Student: The target is D,D-heptose 1,7-bisphosphate phosphatase from Bacteroidota: MSLRPCLFLDRDGVVNHDPGDYTKNLSEFTILPTVMEALTLAKEAGFEVVLITNQGGLAKGLYTHEDVADIHAHLARVCEENGTPILDIFYSPHHPSTGKSLSRKPGSLMVERACAKHQLDPDRSWMVGDKQRDLDAASPVGVRGVLIEPNAPLLDAVNFILDTCS

The starting minibinder is: SKQRIVVKVRMALFQLDPDFDKLMMDRVVVIPYDEEEVKKYKPKVRKILKEKLGLDLSDEEVEDITLYVLGLKQ

This is the structural model for those sequences.
């Protein structure tokens, strides 16, 4: 079986609105404009979609794994209804204040795990993030990155990726 | 590069070793490290280096890579 290309996405500031604070539960979670259209374009181009997100509020006791699961179940339902299912979501519960973990970006462990478990091709894959640590988490694996401003249109980044791949 | 070798070994371990996934995802690095983890993973790392990457390295080199693979060395 051949390895598949993947669009790796940060969550906060890329998929959902980042107000500069933690998104603690579903009532604080708002999907950004252009995200569903961007996912449609990525799927039509043959990309799988995987989310890679730091959720350090877990370590700080600001919300629970059940809160995160509620958010991710909602996002999965919306993406499914759009015809663009998300392949998987990886999150790190760690925060530097409680210790160092390779699973927290810029550590590359979540991207490594995703590629191994889903037979994804790093050389044909891209990470879109709003922080340099997102790109730094992807680079050691061989996954190229696009850095966007927080809350910027995901569609613009996907168009850039597709133009670069053509 | 050494970083790319380490990443490839970890990706292989995620597929081959069911204990590795939980170990690495839960891991918070504290020094000193558990020498028994190095003993457990060093022969697995050596096998992957030889069989998947074509690298037949010295015992010292394999131990060093094992420390990086386990996130115990930077």
């Amino acid at each position: 079986m051949s390895l598949r290309p993947c669009l790796f996405l940060d969550r906060d500031g890329v998929v959902n609105h980042d107000p500069g604070d933690y998104t603690k539960n579903l009532s604080e979670f708002t999907i950004l404009p252009t995200v569903m259209e961007a996912l449609t374009l990525a799927k039509e181009a043959g990309f799988e979609v995987v989310l890679i997100t730091n959720q350090g509020g877990l370590a700080k006791g600001l919300y629970t794994h059940e809160d995160v699961a509620d958010i991710h179940a909602h996002l999965a339902r919306v993406c499914e209804e759009n015809g663009t299912p998300i392949l998987d979501i990886f999150y790190s519960p760690h925060h530097p204040s409680t210790g160092k973990s390779l699973s927290r970006k810029p550590g590359s462990l979540m991207v490594e795990r995703a590629c191994a478990k889903h037979q994804l091709d790093p050389d044909r894959s891209w990470m879109v993030g709003d922080k340099q640590r997102d790109l730094d988490a992807a680079s050691p694996v061989g996954v190229r990155g696009v850095l966007i401003e927080p809350n910027a249109p995901l569609l613009d980044a996907v168009n850039f990726i597709l133009d670069t791949c053509s | 590069s050494k970083q790319r070798i380490v990443v490839k070994v970890r990706m292989a371990l995620f597929q081959l070793d069911p204990d590795f996934d939980k170990l690495m995802m839960d891991r918070v690095v504290v020094i000193p490290y558990d020498e028994e983890e190095v003993k457990k993973y060093k022969p697995k790392v050596r096998k992957i280096l030889k069989e998947k990457l074509g690298l037949d390295l010295s015992d010292e080199e394999v131990e060093d890579i094992t420390l990086y693979v386990l996130g115990l060395k930077q």

Where do they meet?

Tutor: The binder's first helix lies against target helix residues including L109, E112, A116, P140 and V141. Its second helix meets L109 and R113, and the following loop runs along target loop residues G99 to S101. All structures and binding outcomes here are computed, not measured.

Student: The start is our incumbent, the best design so far, and each step alters it. What does M24->V do?

Tutor: The modelled interface deteriorates. M24, in the binder's second helix, rests against target L109, whereas the valine variant has no reliable placement. A shorter, branched side chain may fail to reach that leucine.

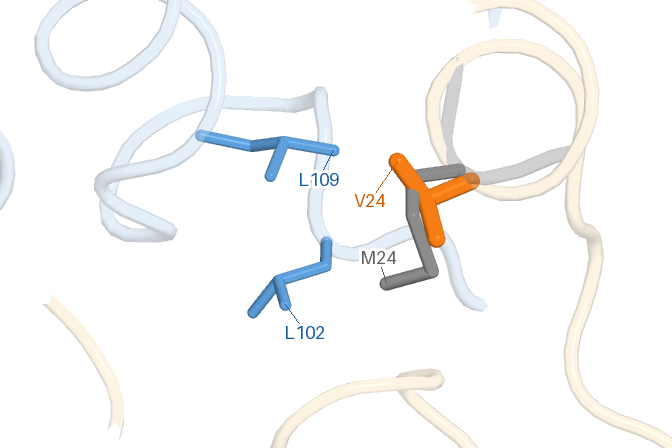
M24->V beside L102 and L109, with the old side chain gray, the new orange and target residues blue. In every panel, a dashed line is a polar contact in that particular model; the discussion ignores those that don't recur across predictions.

Student: And V9->A?

Tutor: It scores below the incumbent. V9, in the first helix, has no lasting target contact, yet the variant's position becomes uncertain. The contacts do not explain this.

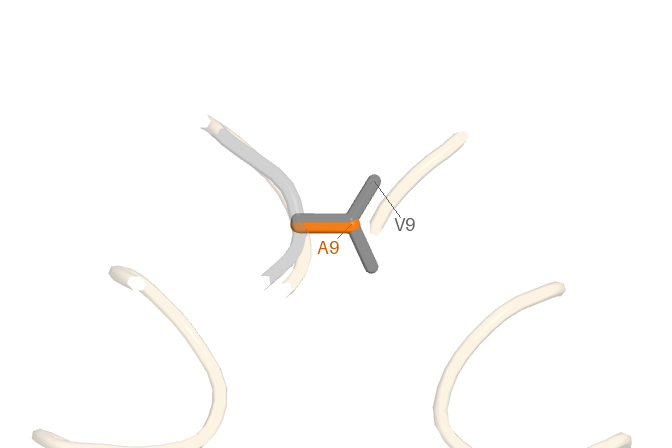
V9->A, with no target residue near enough to draw.

Student: What about F14->Q?

Tutor: The modelled interface deteriorates sharply. The binder's F14 reaches from the first helix to target L109, E112 and R113, and glutamine leaves no dependable pose. The ring probably covers the leucine and the charged residues' carbon stems better than an amide can.

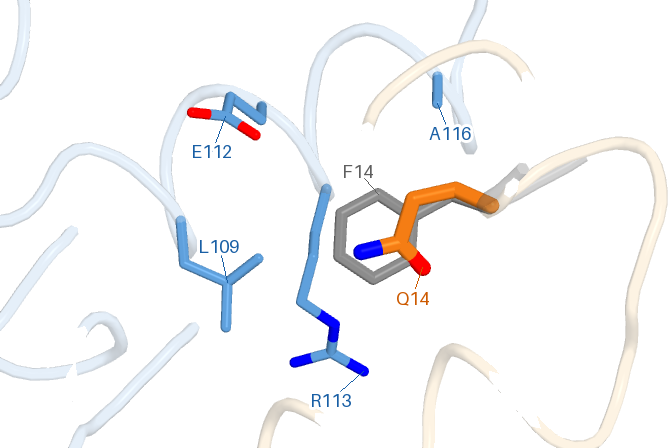
F14->Q near target L109, E112, R113 and A116.

Student: How does F14->N + Q15->D + M24->W fare?

Tutor: Far below the incumbent, with no settled arrangement. It removes the ring, replaces the glutamine that hydrogen-bonds to target A116's backbone, and adds bulk beside L109. The blame cannot be apportioned.

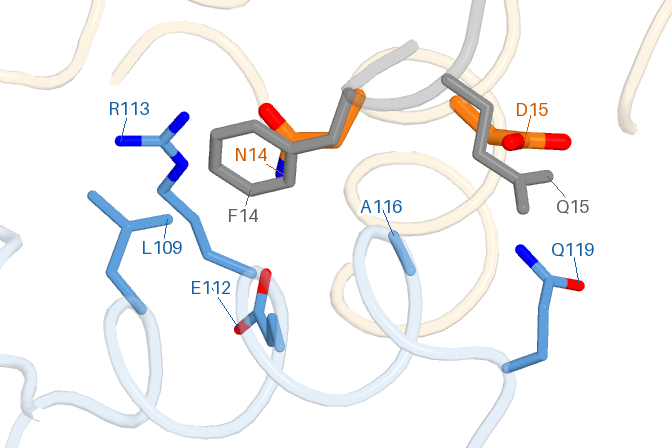
F14->N + Q15->D near target L109, E112, R113, A116 and Q119.

Student: And M11->V + Q15->M + D21->E?

Tutor: It scores about level, so the incumbent stays. Binder position 11 keeps target E112 and trades C115 for A116. M15 touches A116 without the hydrogen bond, E21 preserves the salt bridge to R113, and binder R10 gains L109.

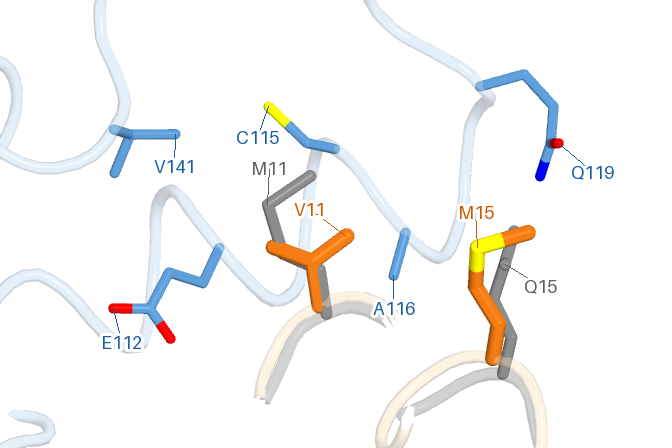
M11->V + Q15->M near target E112, C115 and A116.

Student: What does D21->S do?

Tutor: The modelled interface deteriorates. D21, in the second helix, pairs with target R113, and with serine the binder cannot be placed confidently. Since glutamate is tolerated in the previous combination, the negative charge seems to matter.

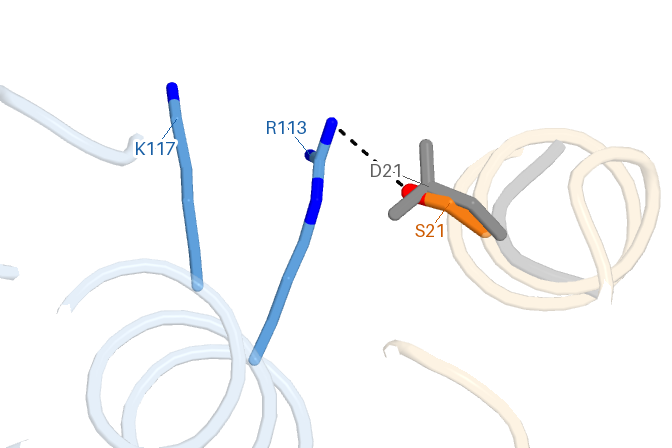
D21->S near target R113 and K117.

Student: What comes of M11->I + K22->D + V28->F?

Tutor: The modelled interface improves, and this becomes the incumbent. In the binder's loop, V28 touches only target G99, while F28 spreads over H94, G99, K100 and S101. I11 trades target C115 for A116, and position 22 stays off the interface. Binder R10 gains L109, and the backbone hydrogen bonds of M25 and R27 move from target H94 and S101 to S103 and L102. The broad ring plausibly helps, but no substitution is isolated.

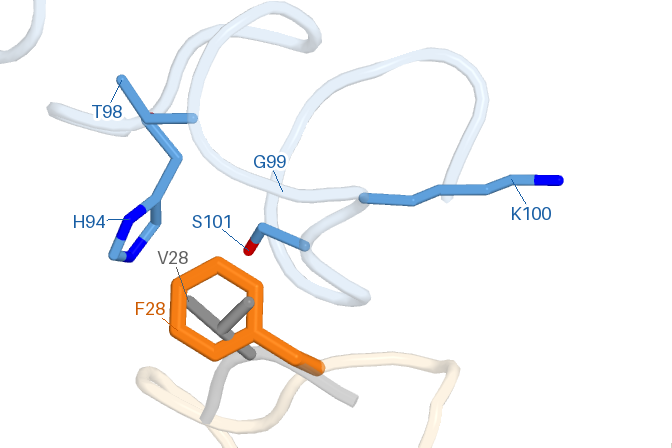
V28->F near target H94, G99, K100 and S101.

Student: And Q3->T + D21->P + R27->M?

Tutor: It scores far below the new incumbent, without a trustworthy pose. The replaced residues meet target P140, R113 and L102, respectively. Proline removes the salt-bridging charge and may disrupt the second helix, though the other substitutions could contribute.

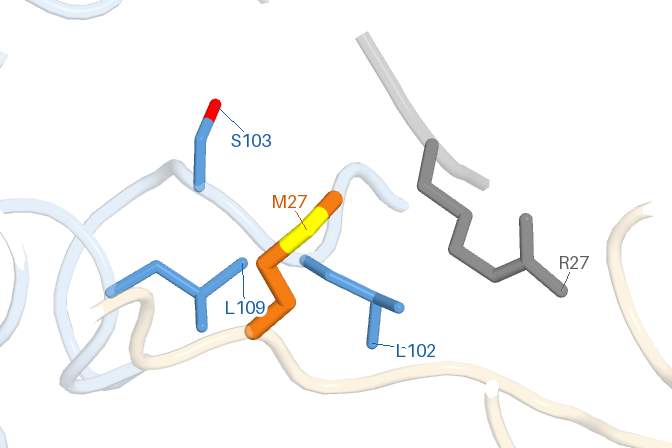
R27->M near target L102, S103 and L109, with the variant laid onto the earlier design's pose.

Student: What about R10->N?

Tutor: The modelled interface deteriorates greatly. R10, in the first helix, lies against target L109 and forms a salt bridge with E112. Asparagine still touches E112 and hydrogen-bonds to it, but loses L109 and the charge pair. New contacts from binder R4 to P140 and F14 to A116 do not compensate.

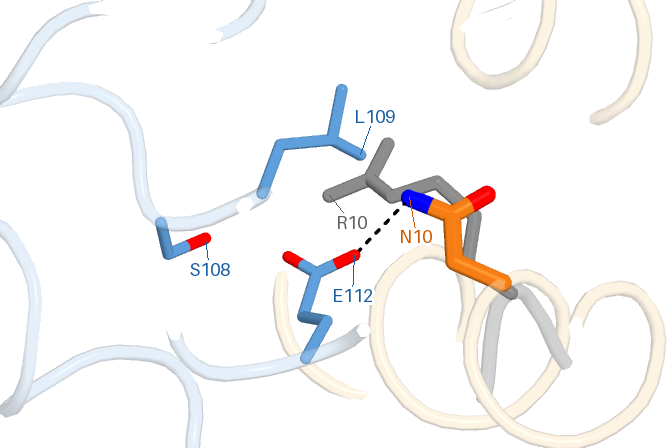
R10->N near target S108, L109 and E112.

Student: How does D26->E do?

Tutor: It scores below the incumbent. The binder's loop residue D26 hydrogen-bonds to target H94, which glutamate only grazes. The charge is unchanged, so the extra length probably spoils the geometry.

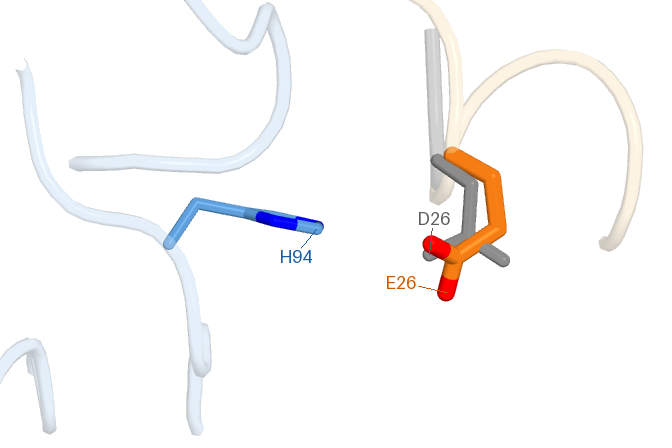
D26->E near target H94.

Student: And M25->E + R27->L + V29->Y?

Tutor: The result is roughly even, and the incumbent stands. Binder position 25 loses target S103 and only brushes R113, position 27 loses L102, and position 29 leaves K100 and L102 for H94. Elsewhere, binder R4 and F14 gain contacts while R10, D21 and F28 lose some. The contacts do not readily explain the tie.

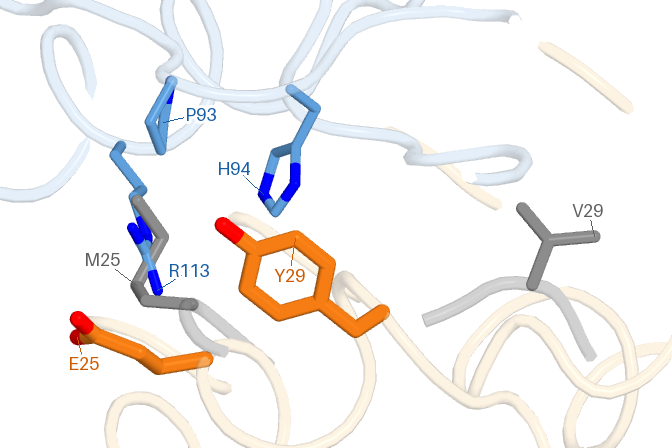
V29->Y + M25->E near target P93, H94 and R113, with the old binder laid onto the new pose.

Student: What does V7->F do?

Tutor: It falls far below the incumbent. V7, in the first helix, sits among target E112, P140 and V141, and phenylalanine yields no convincing placement. That space is probably too tight for a ring.

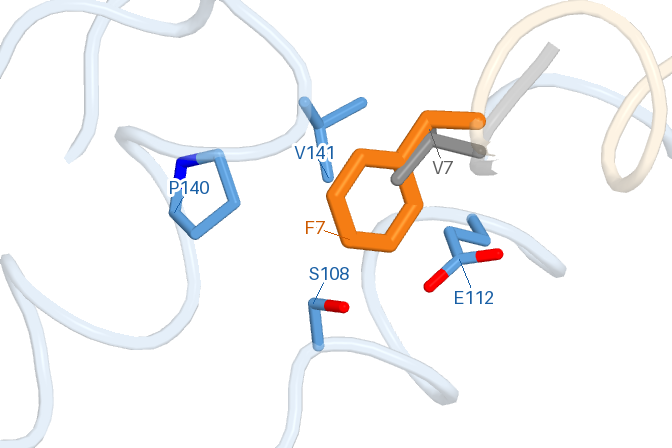
V7->F near target E112, P140 and V141.

Student: And R10->I?

Tutor: It scores about level and is not kept. Isoleucine touches target E112 without the salt bridge or L109, while binder F14 gains A116 and D21 loses packing against R113. The charge pair therefore looks dispensable. Asparagine may fare badly because it offers less nonpolar surface and suits helices poorly.

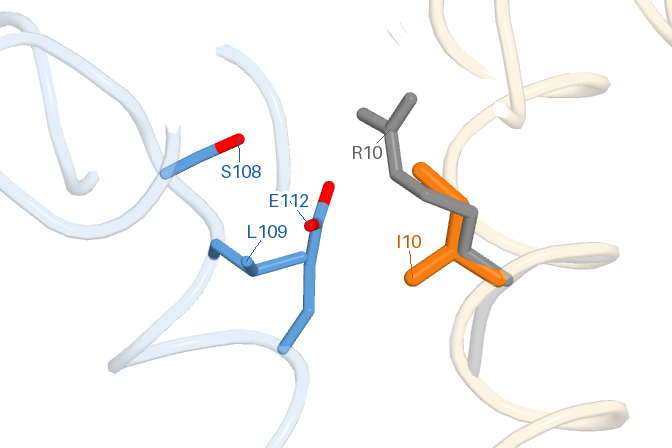
R10->I near target S108, L109 and E112.

Student: What about I11->V?

Tutor: The modelled interface deteriorates sharply. Both residues touch target E112 and A116, so the contacts give no explanation. Valine is tolerated in the earlier combination with M15 and E21, suggesting that its effect depends on the surrounding sequence.

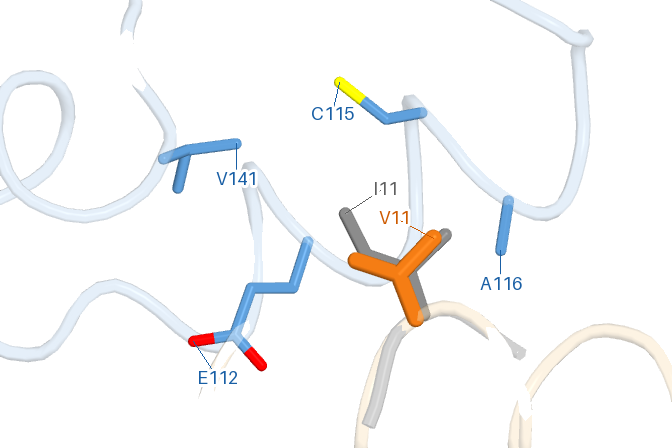
I11->V near target E112, C115, A116 and V141.

Student: How does V7->A fare?

Tutor: It scores above the incumbent and replaces it. Alanine keeps target E112 and V141 but gives up P140. Meanwhile, binder R4 gains G142, I11 gains C115 and F14 gains A116. A smaller side chain may let the helix settle closer, consistent with phenylalanine's poor showing.

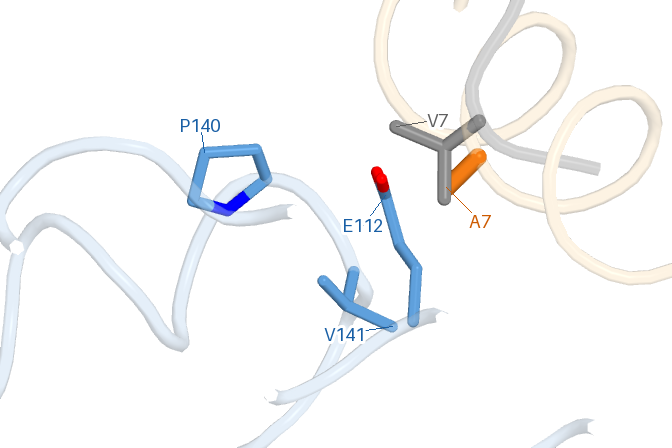
V7->A near target E112, P140 and V141.

Student: And A7->Y + M24->I + D26->E?

Tutor: The modelled interface deteriorates severely, leaving the pose uncertain. Tyrosine may crowd target E112 and V141, isoleucine replaces the methionine against L109, and the substitution beside H94 is already unfavorable alone. Their shares are unknown.

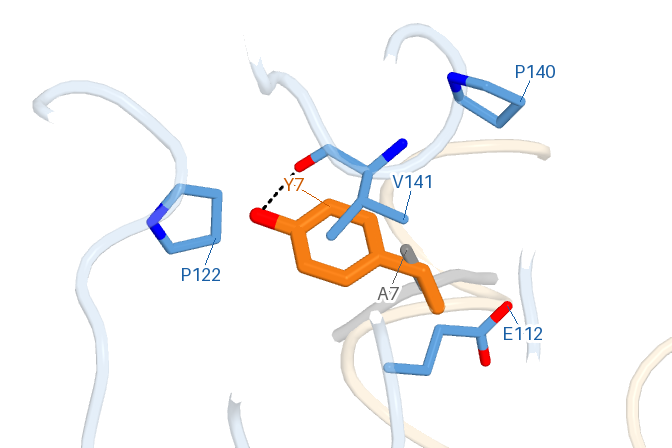
A7->Y near target E112, P122, P140 and V141.

Student: What does V30->P do?

Tutor: The modelled interface improves greatly, and proline is carried forward. Neither residue at this loop position holds a target contact, but binder I31 now leans on target L102, while V29 loses its packing against K100. Proline restricts the backbone and may hold the loop in a suitable shape.

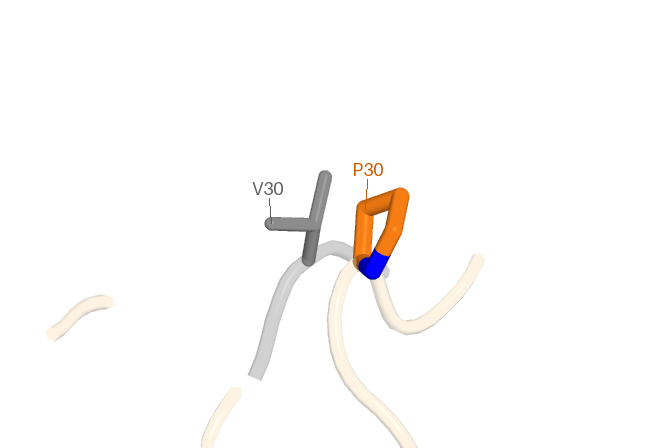
V30->P, with no target residue near enough to draw.

Student: And I11->W + F14->W + D21->E?

Tutor: It scores far below the incumbent and cannot be reliably positioned. Binder I11 and F14 together cover target L109, E112, R113, C115 and A116, where tryptophans may be too bulky. Glutamate can pair with R113, as seen earlier, but no cause is isolated.

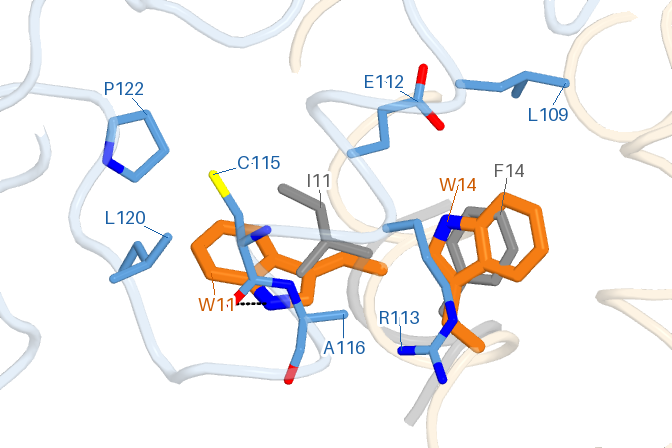
I11->W + F14->W near target L109, E112, R113, C115 and A116.

Student: What about F14->N alone?

Tutor: The modelled interface deteriorates. Asparagine loses target L109 and only skims E112, R113 and A116. As with glutamine, an amide seems a poor replacement for the ring's nonpolar face.

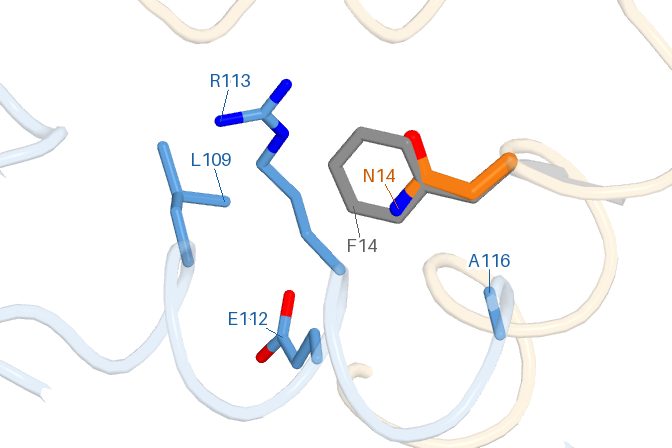
F14->N near target L109, E112, R113 and A116.

Student: Which design comes out best?

Tutor: The one carrying V7->A + M11->I + K22->D + V28->F + V30->P, which scores far above the start and has a confidently predicted interface: SKQRIVAKVRIALFQLDPDFDDLMMDRFVPIPYDEEEVKKYKPKVRKILKEKLGLDLSDEEVEDITLYVLGLKQ

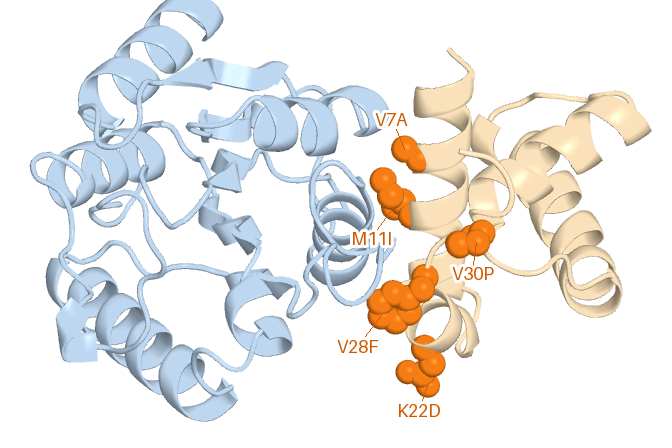
The final complex, with the target pale blue, the binder pale orange and side chains that differ from the start as orange spheres.

Student: So what does this target want from a binder?

Tutor: Against the target's helices, the predictions favor nonpolar side chains of closely matched size: alanine at binder position 7 beside V141, isoleucine at 11 against C115 and A116, phenylalanine at 14 across L109 and R113, and methionine at 24 on L109. Position 10 accepts arginine or isoleucine against E112, and position 21 prefers an acid facing R113.

Along the target's loop, they favor aspartate at binder position 26 for H94 and proline at 30. The best design also lays F28 across that loop and makes backbone hydrogen bonds from positions 27 and 29 to target L102 and K100.

They disfavor a ring at binder position 7, asparagine at 10, amides at 14, serine at 21 and a longer acid at 26, as well as trimming I11, M24 or even V9, which has no steady hold on the target.